Q: Here are the two chains, the target first. It is the molybdopterin synthase sulfur carrier subunit from Terrabacteria, possibly one domain of it.
Target: MASIRIPNVLRHHTEGARSVTVSASTVGEALEALFKQHPSLRDSLIPKSGDIFEAVNLFLNDTDIGSADRLDTQVSEGDSITILPAMAGG
The binder is a nanobody, numbered sequentially along the chain shown.
Starting binder: QVQLQESGGGLVQPGGSLRLSCAASGSNFSDYDLGWYRQPPGKQREWVATIWDDGGTYYADSVKGRFAISRDNAKNTVYLQMNDLKPEDTAVYYCNAFGRYDHSWGQGTQVTVSS
Where does it sit?

A: On a mostly nonpolar patch of the target, F59, T82, L84, P85 and M87, bordered by three positive residues, R5, R11 and R18. Binder W47, W52 and Y58 cover the strand residues, F98 reaches V9, P85 and M87, and D53 and D54 pair with the arginines. No laboratory test stands behind any of this: structures and binding effects alike are computed. Each round is compared with the baseline, the best design so far.

Q: What does Y58A do to the strength of the complex?

A: Weakens it, by prediction, so Y58 stays. In the baseline this CDR2 residue hydrogen-bonds target R5 and lies against F59, T82 and L84. The model cannot place A58 reliably, so its new contacts can't be read. A likely reason is that alanine is too small to cover what the tyrosine ring covered.

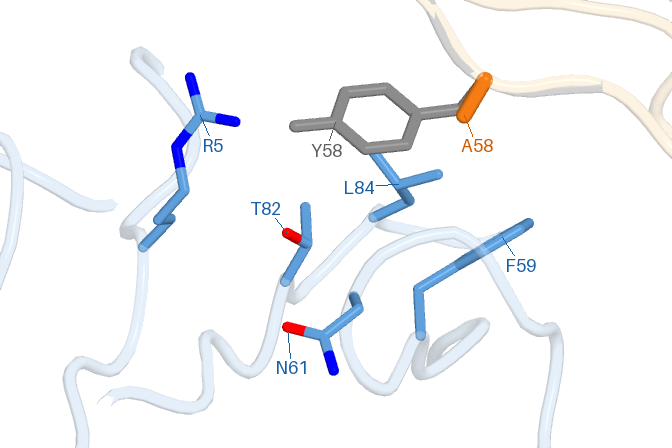
Y58A near target R5, F59, N61, T82 and L84, with the old side chain gray, the new one orange and the target blue. The close-ups each come from a single predicted structure, whose polar contacts are dashed; the text goes by what most predictions agree on, which may be fewer bonds.

Q: Determine whether binding rises after W52M, Y58F and H103K, made together.

A: Yes, it is predicted to rise, and all three enter the baseline. In CDR2, W52 touches target R5, I6, P7, T82 and L84, while M52 keeps only L84. F58 gives up the hydrogen bond to R5 but rests on it, and still covers F59, T82 and L84. In CDR3, H103 leaves M87, and K103 only grazes V9 and G90. D54 also loses its salt bridge with R18. These contacts don't explain the gain, and no single replacement can be credited.

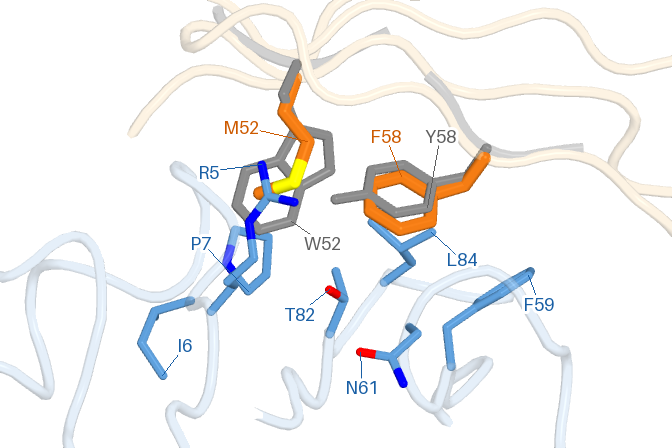
W52M and Y58F near target R5, I6, P7, F59, N61, T82 and L84.

Q: In what direction, if any, would Y32R with G56Q move binding to the target?

A: No clear direction; it is predicted to stay about level, and the baseline keeps Y32 and G56. Y32, in CDR1, only brushes target N8, and R32 finds no steady partner. In CDR2, G56 brushes R5, whereas Q56 hydrogen-bonds it and lies against it. Perhaps that gain is offset elsewhere: D33 loses contact with N8, and F58 with R5.

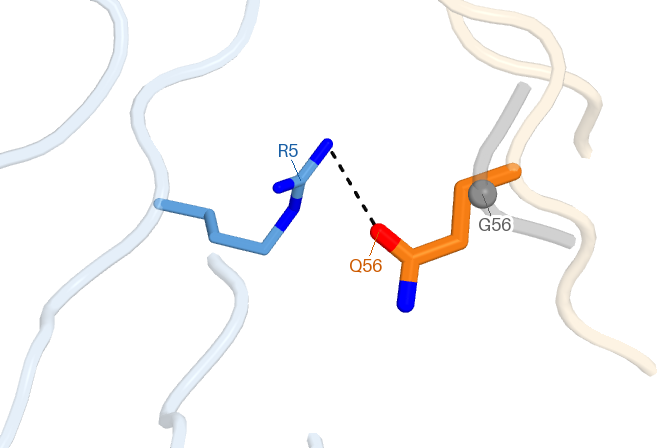
G56Q beside target R5.

Q: Claim: the G56P variant is a better binder than the baseline. Agree or disagree?

A: Agree, it is predicted to bind better, and P56 joins the baseline. The proline rests against target R5, which glycine merely brushed, while F58 loses its own contact there. Touching R5 can't be the whole story, since Q56 did that without a net gain in its pair. Proline's stiffness may help by steadying the loop.

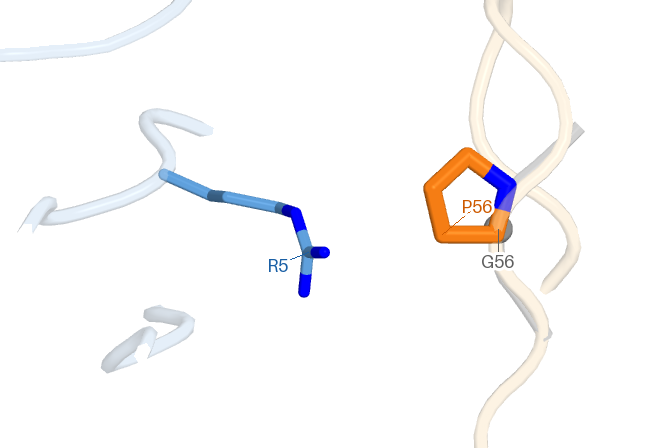
G56P beside target R5.

Q: What's F98L likely to do to binding?

A: Likely nothing much, on the model's estimate, so F98 stays. This CDR3 side chain covers target V9 and P85, and L98 covers the same two. Both are nonpolar, which probably explains the tie. Some neighbours do let go: R45 leaves A88, K103 leaves V9, and the backbone of R100 loses its hydrogen bond to N8.

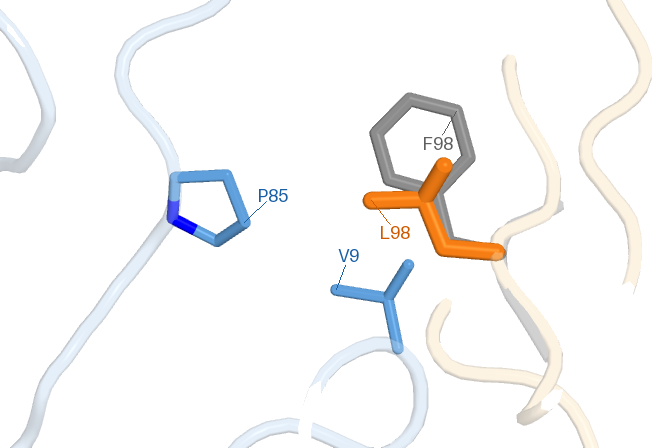
F98L beside target V9 and P85.

Q: Estimate whether L34M, M52F and F98G together improve, impair or maintain binding.

A: They are predicted to impair it, and the baseline is unchanged. Residue 34, in CDR1, has no steady target contact either way. F52 presses more fully than M52 on target R5, P7, T82 and L84. G98 has no side chain to cover P85 and just skims N8 and V9, a plausible cause of loss. Still, three changes came at once, so the blame can't be divided here.

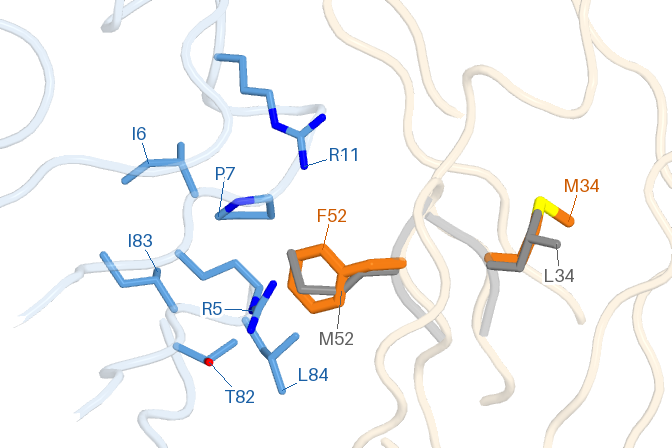
L34M and M52F near target R5, I6, P7, R11, T82, I83 and L84.

Q: What does the trio M52L, F58K and R100K do to the strength of the complex?

A: Weakens it greatly, by prediction; none is kept. L52 still touches target R5. K58 stays against F59, T82 and L84, and its side chain adds a hydrogen bond to the backbone of N61 and a salt bridge with D62. In CDR3, K100 lacks the backbone hydrogen bond that R100 makes to N8, and most of its contact with R11 and H12. Lysine's charge may sit poorly on the nonpolar patch, but the trio doesn't isolate that.

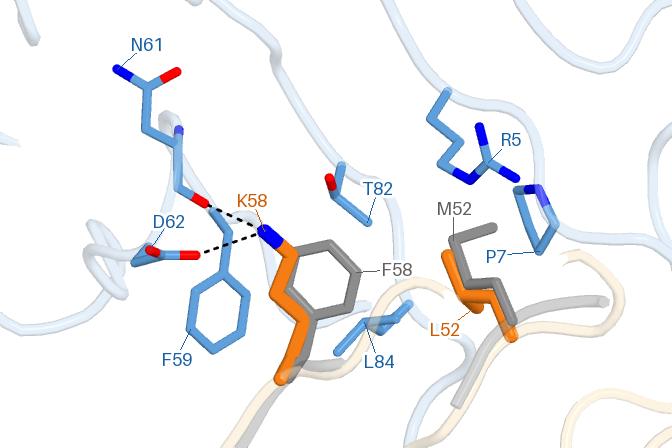
M52L and F58K near target R5, P7, F59, N61, D62, T82 and L84.

Q: Determine whether binding rises after Y32L, D53E and P56L.

A: No, it is predicted to fall far, and the baseline stands. E53 keeps both of D53's salt bridges, with target R11 and R18, and L56 still leans on R5. L32 loses only a light touch on N8. Elsewhere, the Y37 side chain drops its hydrogen bond to the backbone of P85. The contacts at the replaced positions hardly change, so they don't account for so large a fall.

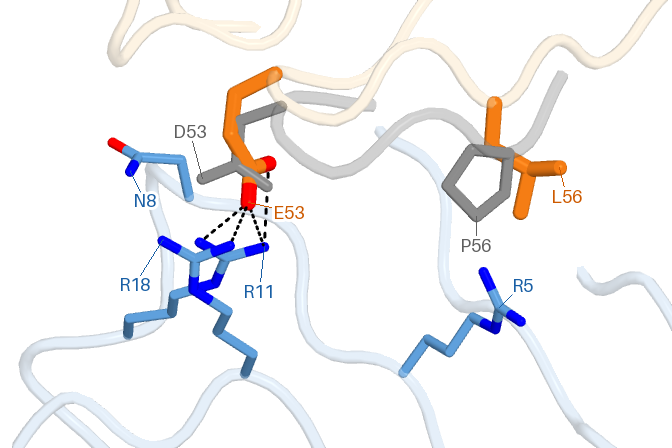
D53E and P56L near target R5, N8, R11 and R18.

Q: In what direction, if any, would P56W with K103Y move binding?

A: Downward, and by a lot, the model predicts; P56 and K103 remain. W56 still lies against target R5, but Y103 loses K103's contact with V9. Further off, Y37 loses its hydrogen bond to the backbone of P85, W47 leaves N57, and the backbone of R100 lets go of N8. Tryptophan's bulk may disturb the fit, though the pair leaves that unproven.

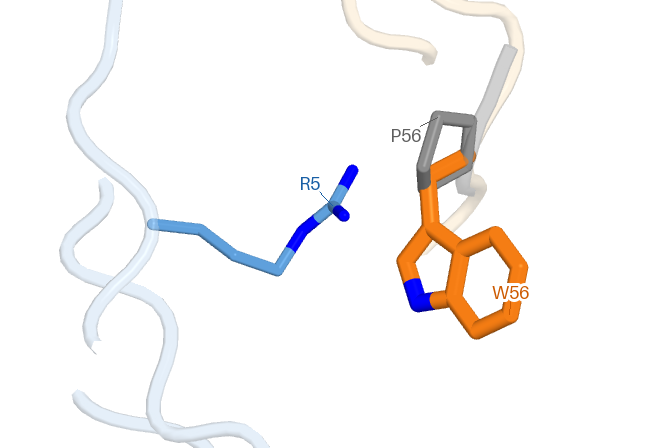
P56W beside target R5.

Q: Claim: with M52F alone, the variant is a better binder than the baseline. Agree or disagree?

A: Disagree; it is predicted to bind worse, so M52 stays. F52 makes fuller contact with target R5, P7, T82 and L84, and D54 regains its salt bridge with R18. Against that, W47 loses N57 and the backbone of R100 loses N8. The bulkier ring may push neighbours out of place. This replacement alone is thus enough to lower predicted binding, which bears on the earlier trio that contained it.

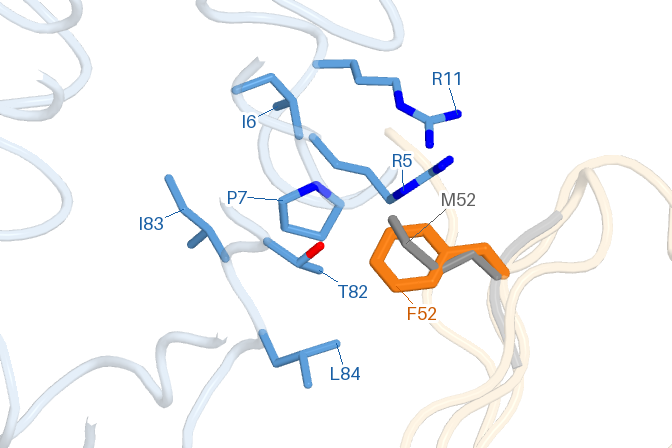
M52F near target R5, I6, P7, R11, T82, I83 and L84.

Q: What's F98L likely to do to binding when R100Y comes with it?

A: Likely enhance it, by prediction, and both enter the baseline. L98 now covers target L84 and P85. Y100 gives up R100's backbone hydrogen bond to N8 and its contacts with R11 and H12, and settles on V9 instead. The Y101 side chain gains a hydrogen bond to the backbone of P85, as Y37 loses its own. F98L alone was about neutral, so the gain points to R100Y, or to the two in combination. Removing a positive charge from beside R11 may help.

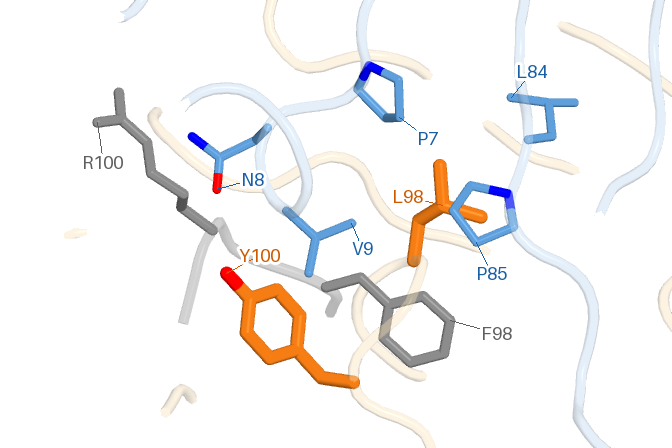
F98L and R100Y near target P7, N8, V9, L84 and P85, with the old binder laid onto the new pose.

Q: Estimate whether Y59L, L98M and G99L improve, impair or maintain binding.

A: They are predicted to impair it severely, and the baseline holds. Residue 59, in CDR2, only skims target F59 before and after. M98 swaps L84 for V9 and keeps P85, while L99 touches N8 and V9 as lightly as G99 touched V9 and P85. Nearby, Y100 loses V9, and Y101 loses both A86 and its hydrogen bond to the backbone of P85. Bulk at position 99 may crowd those tyrosines, but no single change is isolated.

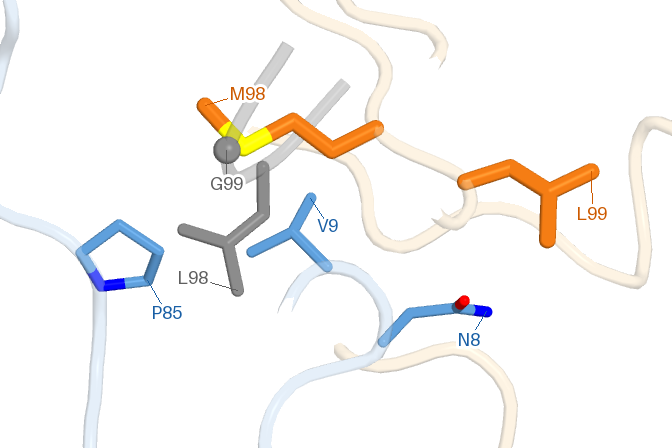
L98M and G99L near target N8, V9 and P85, with the old binder laid onto the new pose.

Q: What does the set D53L, L98P and G99K do to the strength of the complex?

A: Weakens it greatly, by prediction; nothing carries forward. L53 loses both salt bridges, with target R11 and R18, and only grazes N8 and R11. P98 trades L84 and P85 for M87, and K99 barely meets V9. Y101 again loses its hydrogen bond to the backbone of P85. An uncharged leucine can't pair with two arginines, which probably contributes, though the shares can't be separated.

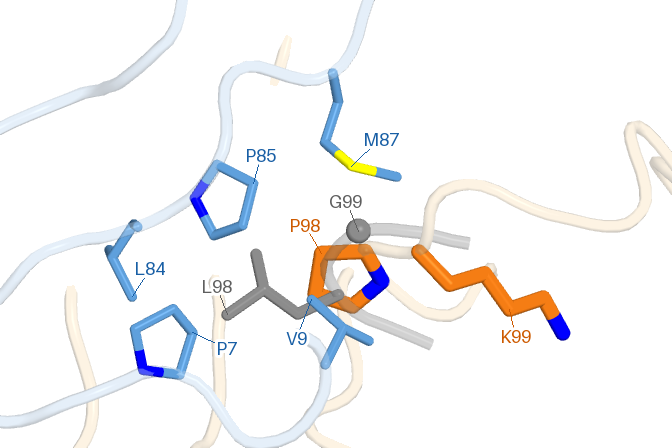
L98P and G99K near target P7, V9, L84, P85 and M87.

Q: Determine whether binding rises after D33V and D53A.

A: No, a large fall is predicted, and both aspartates stay. The D33 side chain, in CDR1, hydrogen-bonds the backbone of target N8; V33 rests on V9 instead. A53 loses the salt bridges with R11 and R18. The whole binder shifts in the model: D54 picks up R11, but P56 leaves R5, and Y37 and R45 leave M87. Losing two acids beside a positive rim is the likely problem, without showing which matters more.

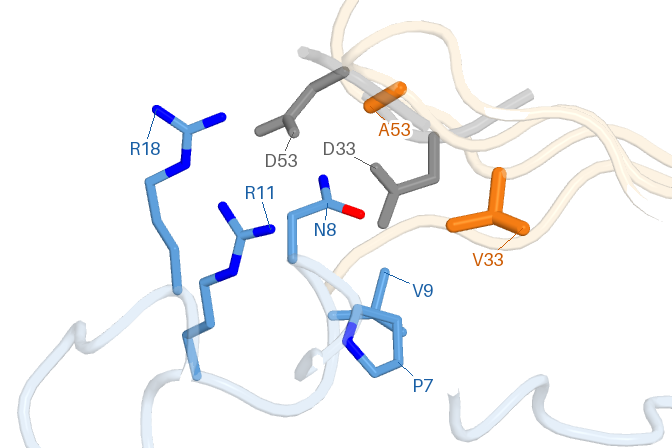
D33V and D53A near target P7, N8, V9, R11 and R18.

Q: In what direction, if any, would D31T with M52S move binding?

A: Downward, by a wide margin, on the model's estimate; the baseline is unchanged. T31 keeps the hydrogen bond to target N8, because the binder's backbone makes it. S52 loses P7 and only skims R5. Serine is shorter and more polar than methionine, so position 52 looks the likelier source of the loss, though the pair can't settle it.

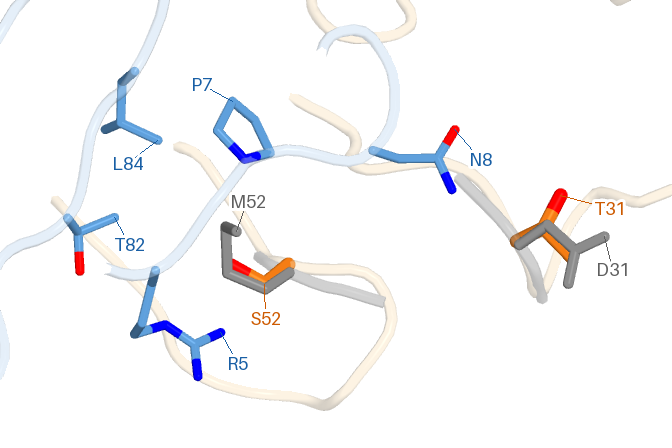
D31T and M52S near target R5, P7, N8, T82 and L84.

Q: Claim: the Y101L variant is a better binder than the baseline. Agree or disagree?

A: Disagree; it is predicted to bind worse, and Y101 stays. This CDR3 side chain hydrogen-bonds the backbone of target P85 and covers A86 and M87. L101 keeps only M87. Leucine has no hydroxyl to make that bond, a likely part of the loss. Around it, W47 and L98 leave L84, and Y100 leaves V9.

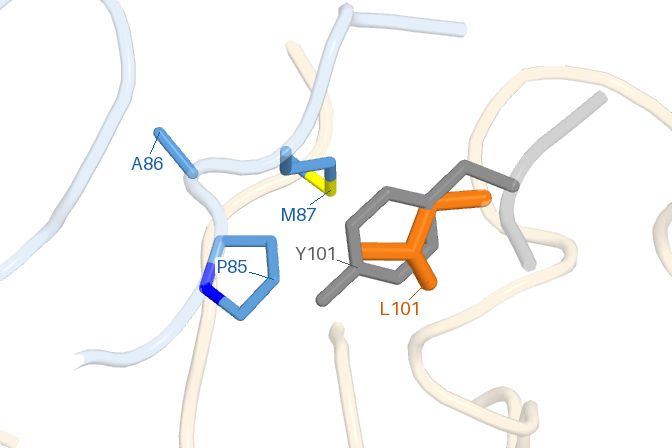
Y101L near target P85, A86 and M87.

Q: What's the combination D33A, T50I and D53S likely to do to binding?

A: Likely diminish it, and by a lot, the model predicts; none is adopted. In the baseline, the D33 side chain hydrogen-bonds the backbone of target N8, T50 lightly touches L84, and D53 bridges R11 and R18. The model gives no trustworthy placement for the variant, so its contacts can't be compared. Neither alanine nor serine carries the lost negative charge, which may be part of the reason.

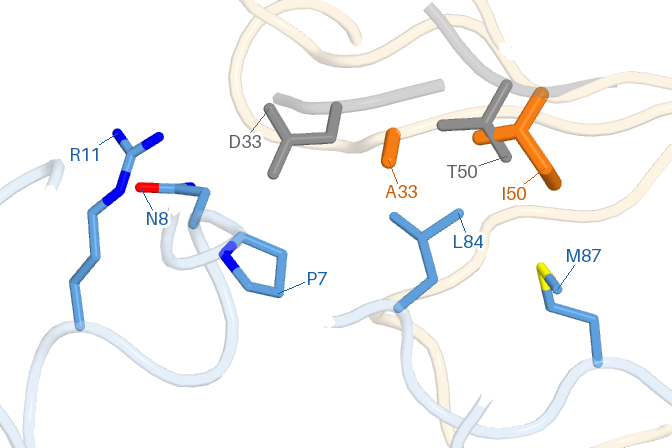
D33A and T50I near target P7, N8, R11, L84 and M87.

Q: Estimate whether D54R improves, impairs or maintains binding.

A: It is predicted to impair it, so D54 stays. This CDR2 aspartate forms salt bridges with target R5 and R18. R54 loses both and ends up close to R18, positive against positive, and that repulsion is the likely cause. Small rearrangements follow: M52 trades P7 for T82, L98 trades L84 for V9, and Y100 leaves V9.

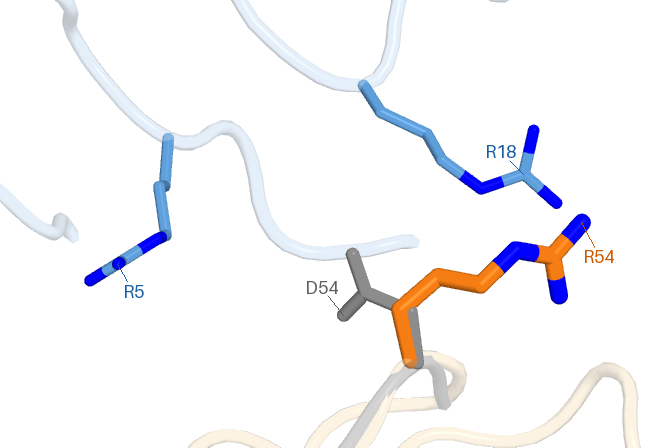
D54R beside target R5 and R18.

Q: Which design ends up best overall?

A: The baseline set by F98L with R100Y. It carries W52M, G56P, Y58F, F98L, R100Y and H103K, and is predicted to bind far better than the starting binder.
Final binder: QVQLQESGGGLVQPGGSLRLSCAASGSNFSDYDLGWYRQPPGKQREWVATIMDDGPTFYADSVKGRFAISRDNAKNTVYLQMNDLKPEDTAVYYCNALGYYDKSWGQGTQVTVSS

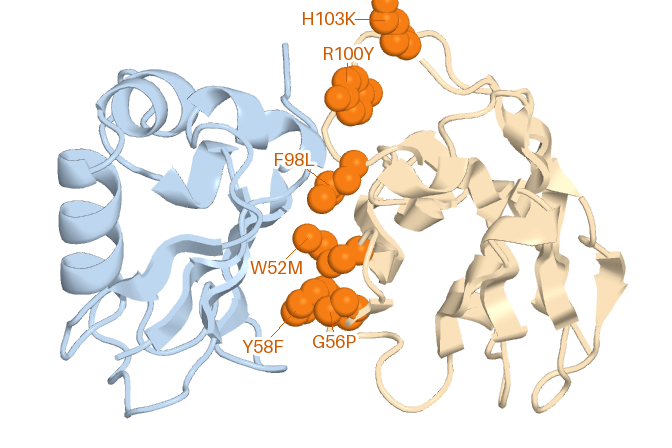
The whole final complex, target pale blue and binder pale orange, with side chains that differ from the start as orange spheres.

Q: So what does this target want from a binder?

A: The predictions favor negative charge facing R5, R11 and R18. D54 has the clearest support, since reversing its charge alone hurts. D53 and D33 were replaced only in groups, all of which fell far, and even D53E, which kept its salt bridges, sat in a losing set.

Over F59, T82 and L84, position 58 favors an aromatic ring: alanine loses on its own, lysine loses in company, and phenylalanine is carried forward. Position 52 favors methionine. Phenylalanine there hurts by itself despite more contact, and leucine and serine appear only in losing groups. At 56, proline helps alone, glutamine came in a neutral pair, and leucine and tryptophan came in losing ones.

In CDR3, position 98 wants a nonpolar side chain facing P85, with phenylalanine and leucine about equal when swapped alone. Y100 looks better than arginine, at least alongside L98, and Y101 is worth keeping for its hydrogen bond to the backbone of P85. W47, on F59 and L84, was never varied, so its value is only inferred.

What to avoid is positive charge near the arginines, loss of the acids that face them, and bulk added just because it touches more. Extra contact often failed to bring better predicted binding here.